# Fitting an antibody to the strands of a DUF7336 protein

How does an antibody grip a surface where oily and aromatic side chains lie beside acidic ones? It must cover the former while leaving the latter access to water or polar partners. That is the problem posed by this DUF7336 domain-containing protein from Bacteroides.

Target sequence: MFGTNDYFHIMKKVYYALYHVYEDEQANKDEEKFIGLFSTARKARQVIEELRYLPGFNKFPKKNFELYHVEIDFSNWKEGFTTIYY

Starting antibody variable domains: VH: QVQLQESGPGLVKPSETLSVTCTVSGGSISDINYDWGWIRQPPGKGLEWIGSIRYRRRALYNPSLKSRVTISVDTSKNQFSLKLSSVTAADTAVYYCARVTPVFTLQSHRLYPGYLDHWGQGTLVTVSS VL: DIQMTQSPSTLSASVGDSVTITCRASQSINNLLAWYQQKPGKAPKLLIYKVSNLQSGVPSRFSGSGSGTEFTLTISSLQPDDFATYYCQQSTPYSWTFGQGTKLEIK

Folding the sequences together gives this model.
């Protein structure tokens, strides 16, 4: 069982954000698609292999998948809540 | 231990192009986890962002300077450069290069320009006839 | 374009005091706020990122707080090394702006 581990808290919470990016010359801008957020680089690479041969993605080399190291510190709840039933 | 060092001429004539180069050591300009930025500070005044660049991406520029500014990368020398055209006395400043750490947000799933965790020492460029 | 306004412009204090510097954004910046310290003749140094996270090597007497449009840097128990100019900085897509600076002087 991987429970709460003091090393996990000490090592900071770093995740891996995966994007696919290419230059759209007609629009004169980079086109950026957010693919997902992963707990390990290995999981992100597995998704790259699943996607790279699919239509759209297969027009580009693998390096158009970009994997970033990101820190996550976010709470989705800002207010209290009220349950409404219909 | 990333280190950044600016270099360039200290004097530029009005209407000409100001050019400064930043040499990066202890890290790679090709690391996509970082952007590379230019900031200036007129003597006795505050800081102004000029622009930044990520390897293999289009540069981002301060809208007030965008028509006159170009930032470029030379990966073979591990350098990035600033060119500012049509300079006037108002462009006299200390020019800093810096490493930028982008910030990811869950709300937008975007990497925003972030914070400047390493700075060069700065180089004064004076615009004078 | 997002304007950042710092207050006060100049602050006088004594060693051992606690001081607070305020940075106000002209619109919400989603906690994309950093603080820098600059001493004369030197480059700025990052102190705090994402509102309240201390950069490695920064003393715990520095703290940051705020949200939305109003942010503060607090320095408790001022040391001689803390007398400098402080800048806030926001970063949103296509707009990076610094506050005009706050000079912290010894009283």
């Amino acid at each position: 069982m991987f429970g709460t581990n003091d090393y996990f808290h000490i090592m900071k919470k770093v995740y891996y954000a995966l994007y696919h990016v290419y230059e759209d010359e007609q629009a004169n801008k980079d086109e950026e698609k957010f693919i997902g957020l992963f707990s390990t680089a290995r999981k992100a690479r597995q998704v790259i292999e699943e996607l790279r041969y699919l239509p759209g993605f297969n027009k580009f080399p693998k390096k158009n998948f970009e994997l970033y190291h990101v820190e996550i510190d976010f709470s989705n709840w800002k207010e209290g809540f009220t349950t409404i039933y219909y | 231990q990333v280190q950044l060092q600016e270099s360039g001429p200290g004097l530029v004539k009005p209407s000409e192009t100001l050019s400064v180069t930043c040499t990066v050591s202890g890290g790679s300009i090709s690391d996509i986890n970082y952007d590379w930025g230019w900031i200036r500070q007129p003597p006795g005044k505050g800081l102004e962002w000029i622009g930044s660049i990520r390897y293999r991406r289009r540069a981002l520029y301060n809208p007030s300077l965008k028509s006159r500014v170009t930032i470029s990368v030379d990966t073979s020398k591990n350098q990035f450069s600033l060119k500012l055209s049509s300079v006037t006395a108002a462009d006299t400043a200390v020019y800093y290069c810096a490493r930028v750490t982008p910030v990811f947000t869950l709300q937008s799933h975007r990497l925003y320009p972030g914070y400047l965790d390493h700075w060069g020492q700065g180089t004064l460029v004076t615009v004078s006839s | 374009d997002i304007q950042m306004t710092q207050s006060p412009s100049t602050l006088s204090a004594s060693v051992g005091d606690s001081v607070t510097i305020t940075c106000r954004a002209s619109q919400s910046i989603n906690n994309l706020l950093a603080w820098y310290q600059q001493k004369p003749g030197k480059a700025p140094k990052l102190l705090i990122y994402k509102v309240s996270n201390l950069q490695s090597g920064v003393p715990s007497r520095f703290s940051g707080s705020g949200s939305g449009t109003e942010f503060t840097l607090t320095i408790s128990s001022l040391q001689p090394d803390d007398f400098a100019t402080y800048y806030c900085q926001q970063s949103t897509p296509y707009s990076w702006t610094f506050g005009q600076g706050t000079k912290l002087e010894i009283k």

Numbering runs sequentially along each chain, without an antibody numbering scheme. All structures are computed, and all outcomes are judged from the modelled interface rather than measured.

## The hydrophobic patch and the acidic edge

Q: What does heavy-chain F104V, in CDR-H3, do?

A: It is predicted to weaken binding greatly. Phe104 lies against target Ala17, Phe34, Leu37, Val70 and Ile72, whereas the mutant finds no reliable placement. Valine is probably too small to span this hydrophobic patch.

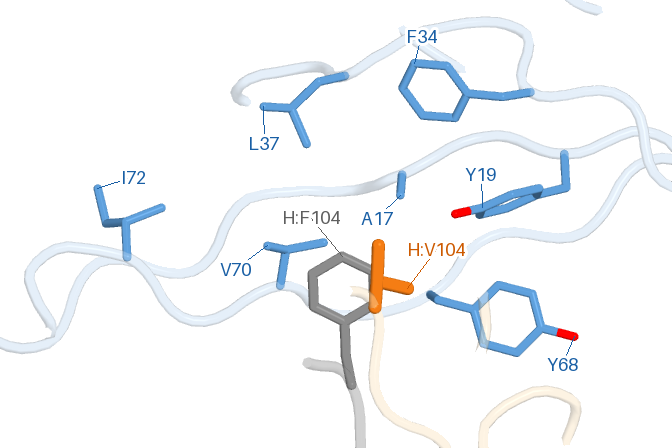
Heavy-chain F104V near target Phe34, Leu37 and Ile72, with the old side chain gray, the new one orange and target residues blue. Here and below, any dashes link polar atoms that lie close in one sampled model; the text follows the consensus of the predictions, so the two can differ.

Q: How do heavy-chain N33I and R57H fare together?

A: Predicted affinity falls sharply, and the pose becomes uncertain. In CDR-H1, Asn33 hydrogen-bonds to the backbone of target His69. In CDR-H2, Arg57 forms salt bridges with target Glu32 and Glu66. Isoleucine lacks the amide and histidine is shorter and mostly neutral, so either could be responsible.

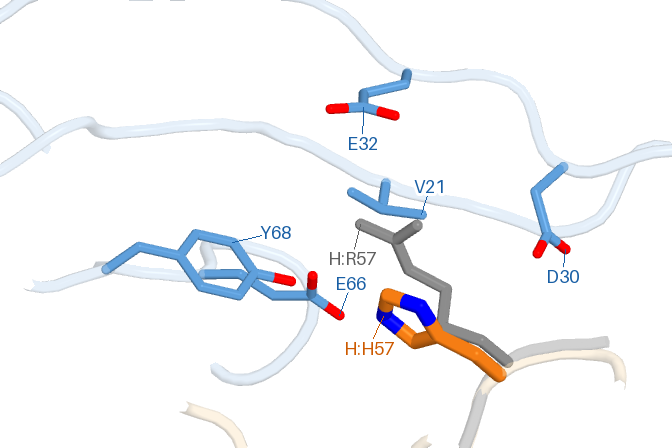
Heavy-chain R57H, overlaid on the earlier pose, near target Glu32, Glu66 and Tyr68.

Q: What about heavy-chain R58I and H109L with light-chain Y49R and W96I?

A: This mutant is predicted to bind better and becomes the running best. In CDR-H2, Ile58 gives up arginine's salt bridge to target Glu23 and hydrogen bond to Asn28, but rests against both, plus Lys29 and Asp30, and its backbone hydrogen-bonds to Asp30. Heavy-chain Leu109 keeps histidine's contacts. Light-chain Arg49, in the framework, pairs with target Glu71, which tyrosine only grazed, while position 96 makes no lasting contact either way. A closer CDR-H2 fit and the new charge pair may both help, but neither is isolated.

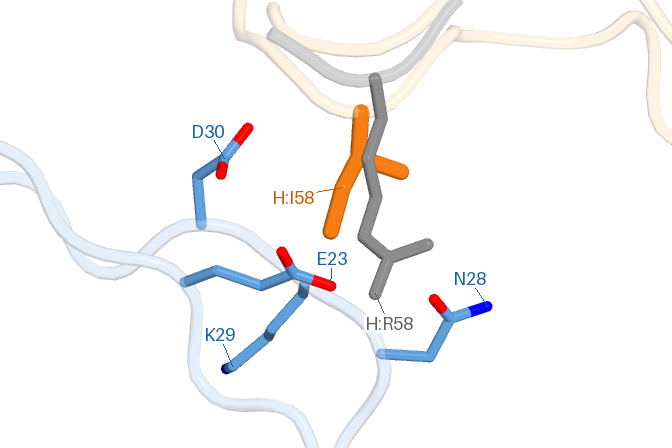
Heavy-chain R58I beside target Glu23, Asn28, Lys29 and Asp30.

## Along target Tyr68 and His69

Q: What happens with heavy-chain N33Y alone?

A: The mutant is predicted to bind far worse, with no dependable pose. Asparagine's compact amide suits the backbone of target His69, and a bulky ring probably cannot reproduce that hydrogen bond.

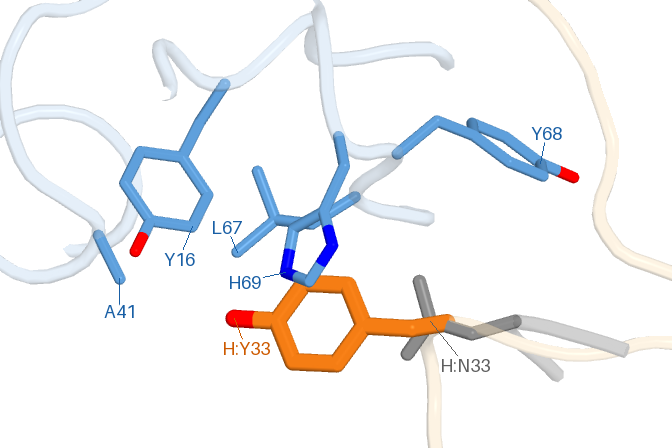
Heavy-chain N33Y near target Leu67, Tyr68 and His69.

Q: And heavy-chain N33Q with F104L?

A: Predicted affinity decreases. Gln33 keeps the hydrogen bond to target His69 and adds one to the Leu67 backbone, but Leu104 holds only Val70 of the hydrophobic patch. The lost packing is the likelier cause, though the replacements come together.

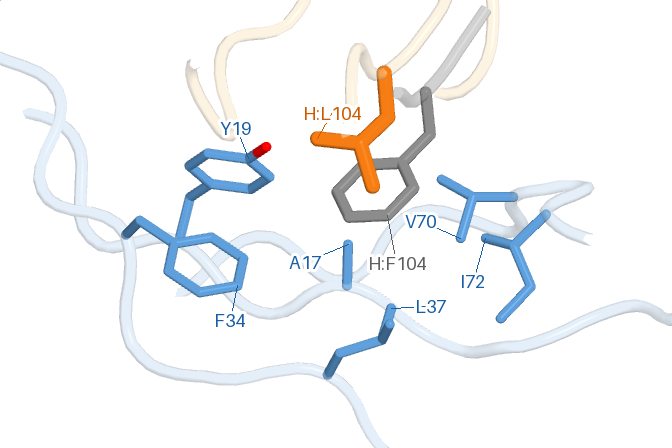
Heavy-chain F104L facing target Phe34, Val70 and Ile72.

Q: How does heavy-chain R54K, in CDR-H2, compare?

A: It is predicted to weaken binding. Lysine still leans on target Tyr68 but loses arginine's hydrogen bond to it, suggesting that the guanidinium group matters beyond its charge.

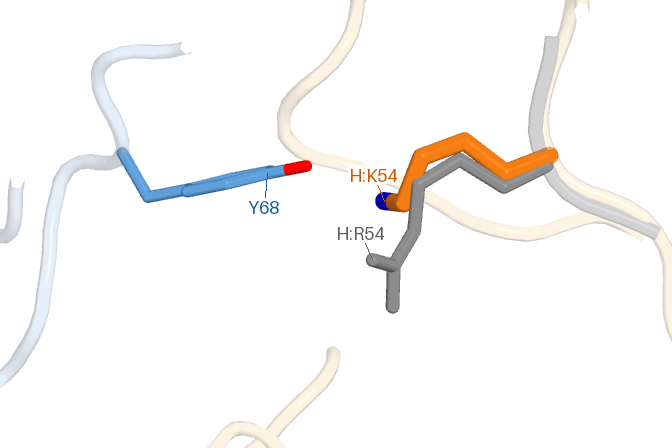
Heavy-chain R54K beside target Tyr68.

Q: What follows from heavy-chain I32K and R110K?

A: The pair is predicted to bind worse. Ile32, in CDR-H1, sits against target Glu66 and Tyr68, while lysine only brushes Tyr68, and heavy-chain Arg54 loses its hydrogen bond there. Position 110, in CDR-H3, skims target Tyr19 either way, so the disturbance around Tyr68 seems the better explanation.

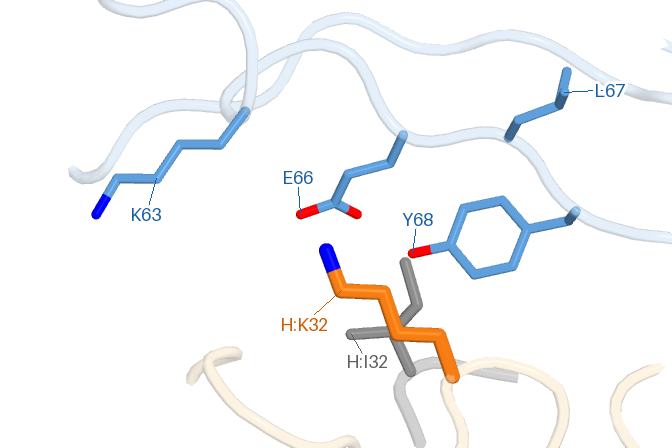
Heavy-chain I32K near target Glu66 and Tyr68.

Q: What do heavy-chain N33D and L111W do?

A: Predicted affinity drops steeply, and no convincing complex emerges. Aspartate cannot donate a hydrogen bond as Asn33 can. Tryptophan may crowd the place where Leu111, in CDR-H3, meets target Tyr19 and Tyr68. Their effects cannot be separated.

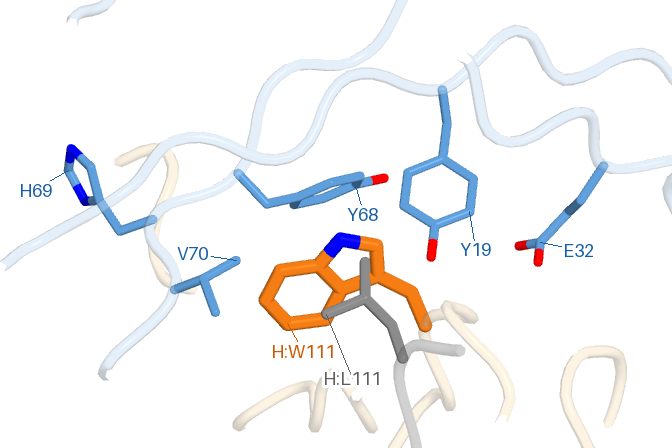
Heavy-chain L111W near target Tyr19, Glu32 and Tyr68.

## Target Phe34 and the flanking contacts

Q: What is the effect of heavy-chain L109F, in CDR-H3?

A: Predicted affinity is about unchanged, and leucine stays. Both residues touch target Phe34 and hydrogen-bond to Tyr19 through their own backbone, which may explain the tolerance. Elsewhere, heavy-chain Ile58 slips off target Asn28.

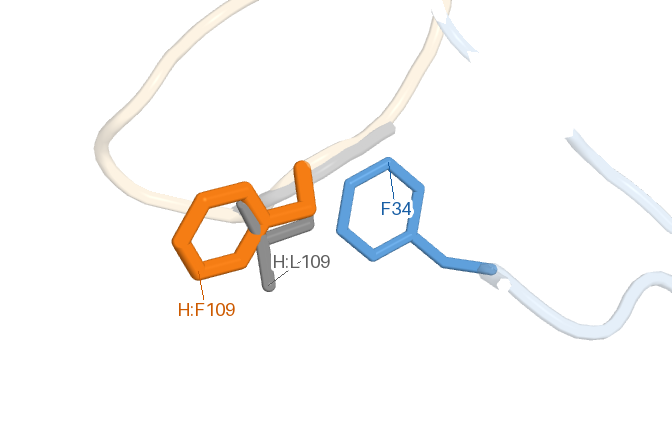
Heavy-chain L109F beside target Phe34.

Q: How about heavy-chain I32V, R57K and L109I with light-chain S52Q?

A: Together they are predicted to weaken binding severely, leaving the pose unresolved. Lysine may fail to link target Glu32, Glu66 and Tyr68 as Arg57 does. The aliphatic swaps could also disturb packing on target Tyr68 and Phe34, while light-chain Ser52 has no stable contact to lose. No single cause is established.

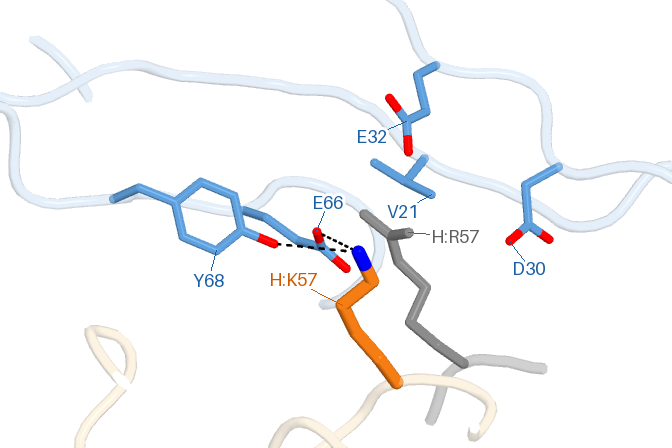
Heavy-chain R57K near target Glu32, Glu66 and Tyr68.

Q: What comes of heavy-chain R57L with F104V?

A: This mutant is predicted to bind much worse and cannot be placed reliably. Leucine cannot form Arg57's salt bridges, but F104V alone was already very costly in the starting design, so little is learned about position 57.

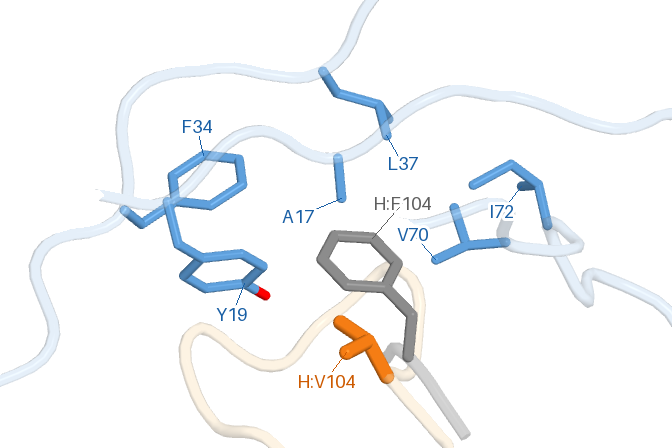
Heavy-chain F104V, overlaid on the earlier pose, near target Phe34, Leu37 and Ile72.

Q: And heavy-chain I32L and L109F with light-chain N31R and R49S?

A: Predicted affinity goes down. Both heavy-chain replacements preserve their contacts, and light-chain Arg31, in CDR-L1, gains only a glancing touch on target Lys78. Light-chain Ser49 forfeits the salt bridge to target Glu71, a plausible but unproven cause.

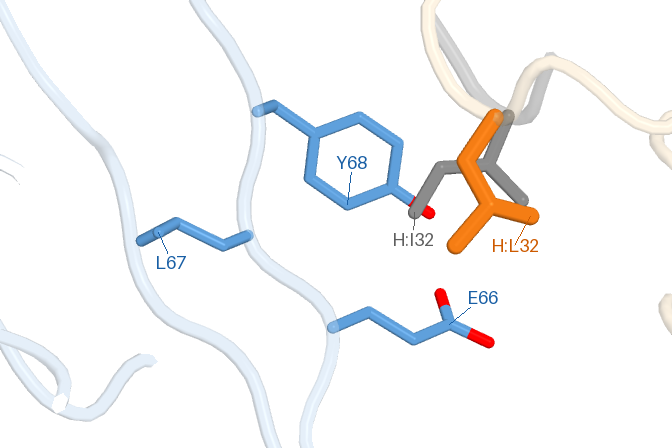
Heavy-chain I32L beside target Glu66, Leu67 and Tyr68.

## CDR-H3 and its neighbours

Q: What does heavy-chain P102I do?

A: It is predicted to strengthen binding and joins the running best. Proline makes no persistent contact, whereas isoleucine reaches target Tyr68. Heavy-chain Phe104 also gains target Tyr19, and Leu111 gains target Glu32, suggesting that the whole loop settles more snugly.

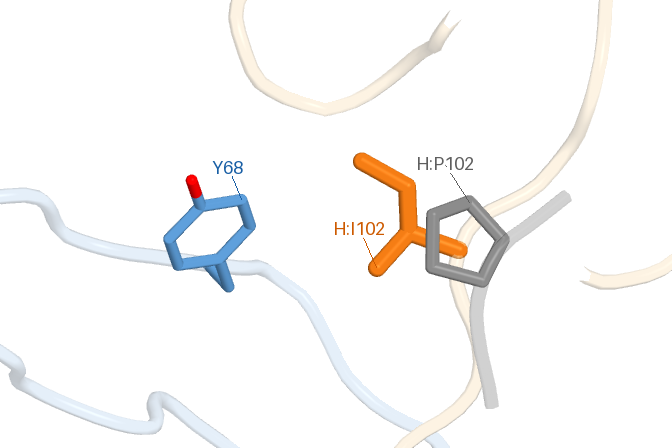
Heavy-chain P102I beside target Tyr68.

Q: How do heavy-chain T105V and P113L fare?

A: Predicted affinity increases, and both are carried forward. Neither position touches the target consistently before or after, so contacts do not explain the gain. A change in loop shape is possible.

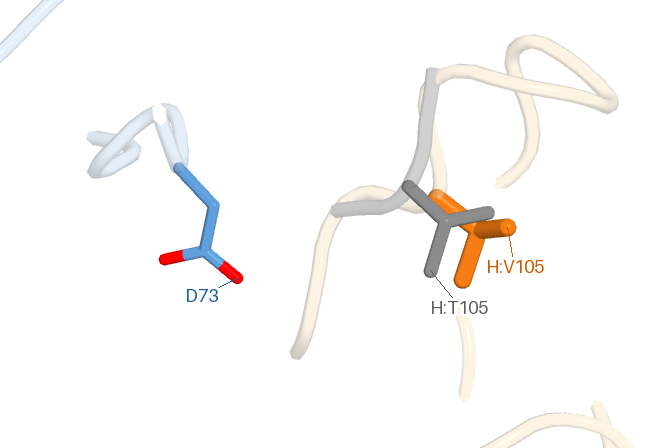
Heavy-chain T105V with target Asp73.

Q: What about heavy-chain I58T, F104Y, L109A and L111A?

A: The combination is predicted to bind far worse, without a credible pose. The alanines remove bulk facing target Phe34, Tyr19 and Tyr68, tyrosine brings a hydroxyl to the hydrophobic patch, and threonine offers less packing surface than Ile58. Any of these could contribute.

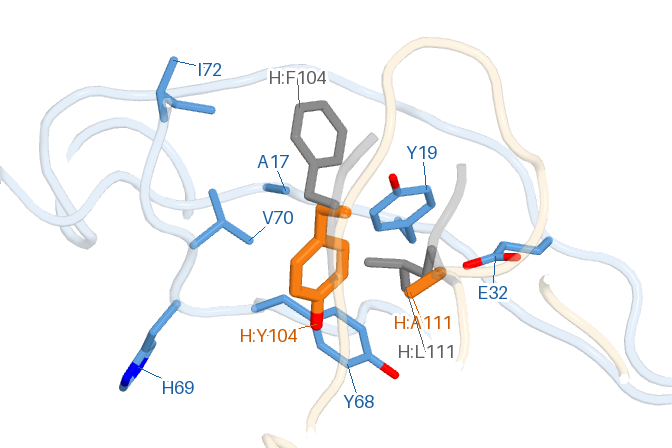
Heavy-chain F104Y and L111A, overlaid on the earlier pose, near target Tyr19, Tyr68 and Val70.

Q: What results from heavy-chain R54L with L111M?

A: A large decrease in predicted affinity, with the placement in doubt. Both original residues contact target Tyr68. Leucine cannot supply Arg54's hydrogen bond, and flexible methionine may pack less well than Leu111, though their shares are unknown.

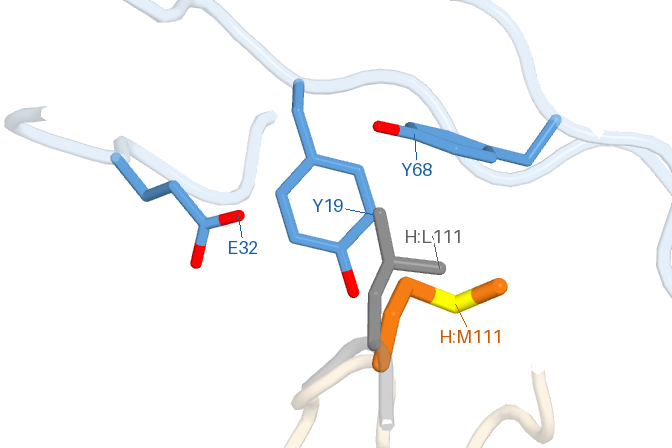
Heavy-chain L111M near target Tyr19, Glu32 and Tyr68.

Q: How do heavy-chain N33V, R57F and I58L combine with light-chain K50R?

A: They are predicted to weaken binding greatly, and no trustworthy pose remains. Losing Asn33's amide and Arg57's charge probably hurts. Reshaping Ile58, or altering the salt bridge that light-chain Lys50 now makes with target Asp73, may also matter.

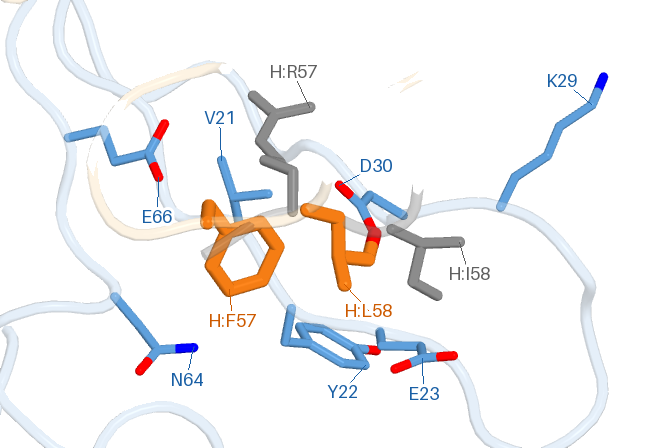
Heavy-chain R57F and I58L near target Glu23, Asp30 and Glu66.

## What this target wants

The best design overall carries heavy-chain R58I, P102I, T105V, H109L and P113L with light-chain Y49R and W96I. It is predicted to bind far better than the start, although its modelled interface is only moderately confident.

Final sequence: VH: QVQLQESGPGLVKPSETLSVTCTVSGGSISDINYDWGWIRQPPGKGLEWIGSIRYRRIALYNPSLKSRVTISVDTSKNQFSLKLSSVTAADTAVYYCARVTIVFVLQSLRLYLGYLDHWGQGTLVTVSS VL: DIQMTQSPSTLSASVGDSVTITCRASQSINNLLAWYQQKPGKAPKLLIRKVSNLQSGVPSRFSGSGSGTEFTLTISSLQPDDFATYYCQQSTPYSITFGQGTKLEIK

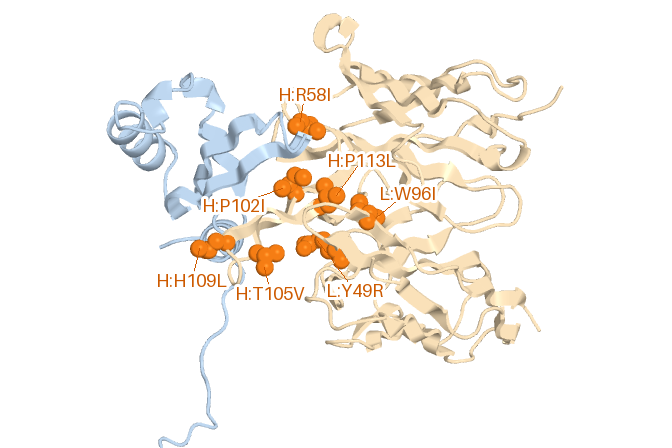
The final complex, with the target pale blue, the binder pale orange and side chains that differ from the start as orange spheres.

The predictions favor a hydrophobic CDR-H3: heavy-chain Phe104 across the patch around target Phe34 and Val70, Ile102 on target Tyr68, and Leu111 against target Tyr19 and Tyr68. Heavy-chain position 109 accepts leucine or phenylalanine.

Around this core, they favor heavy-chain Asn33 for the target His69 backbone, Arg54 and Ile32 for target Tyr68, and Ile58 along target Asn28 to Asp30. Heavy-chain Arg57 suits target Glu32 and Glu66, although it is never replaced alone. Light-chain Lys50 pairs with target Asp73. Light-chain Arg49 is less certain, since it ends near the like charge of target Lys12, with no salt bridge to Glu71.

In the heavy chain, the predictions argue against shrinking Phe104, putting a bulky ring at position 33, or treating lysine as a stand-in for Arg54.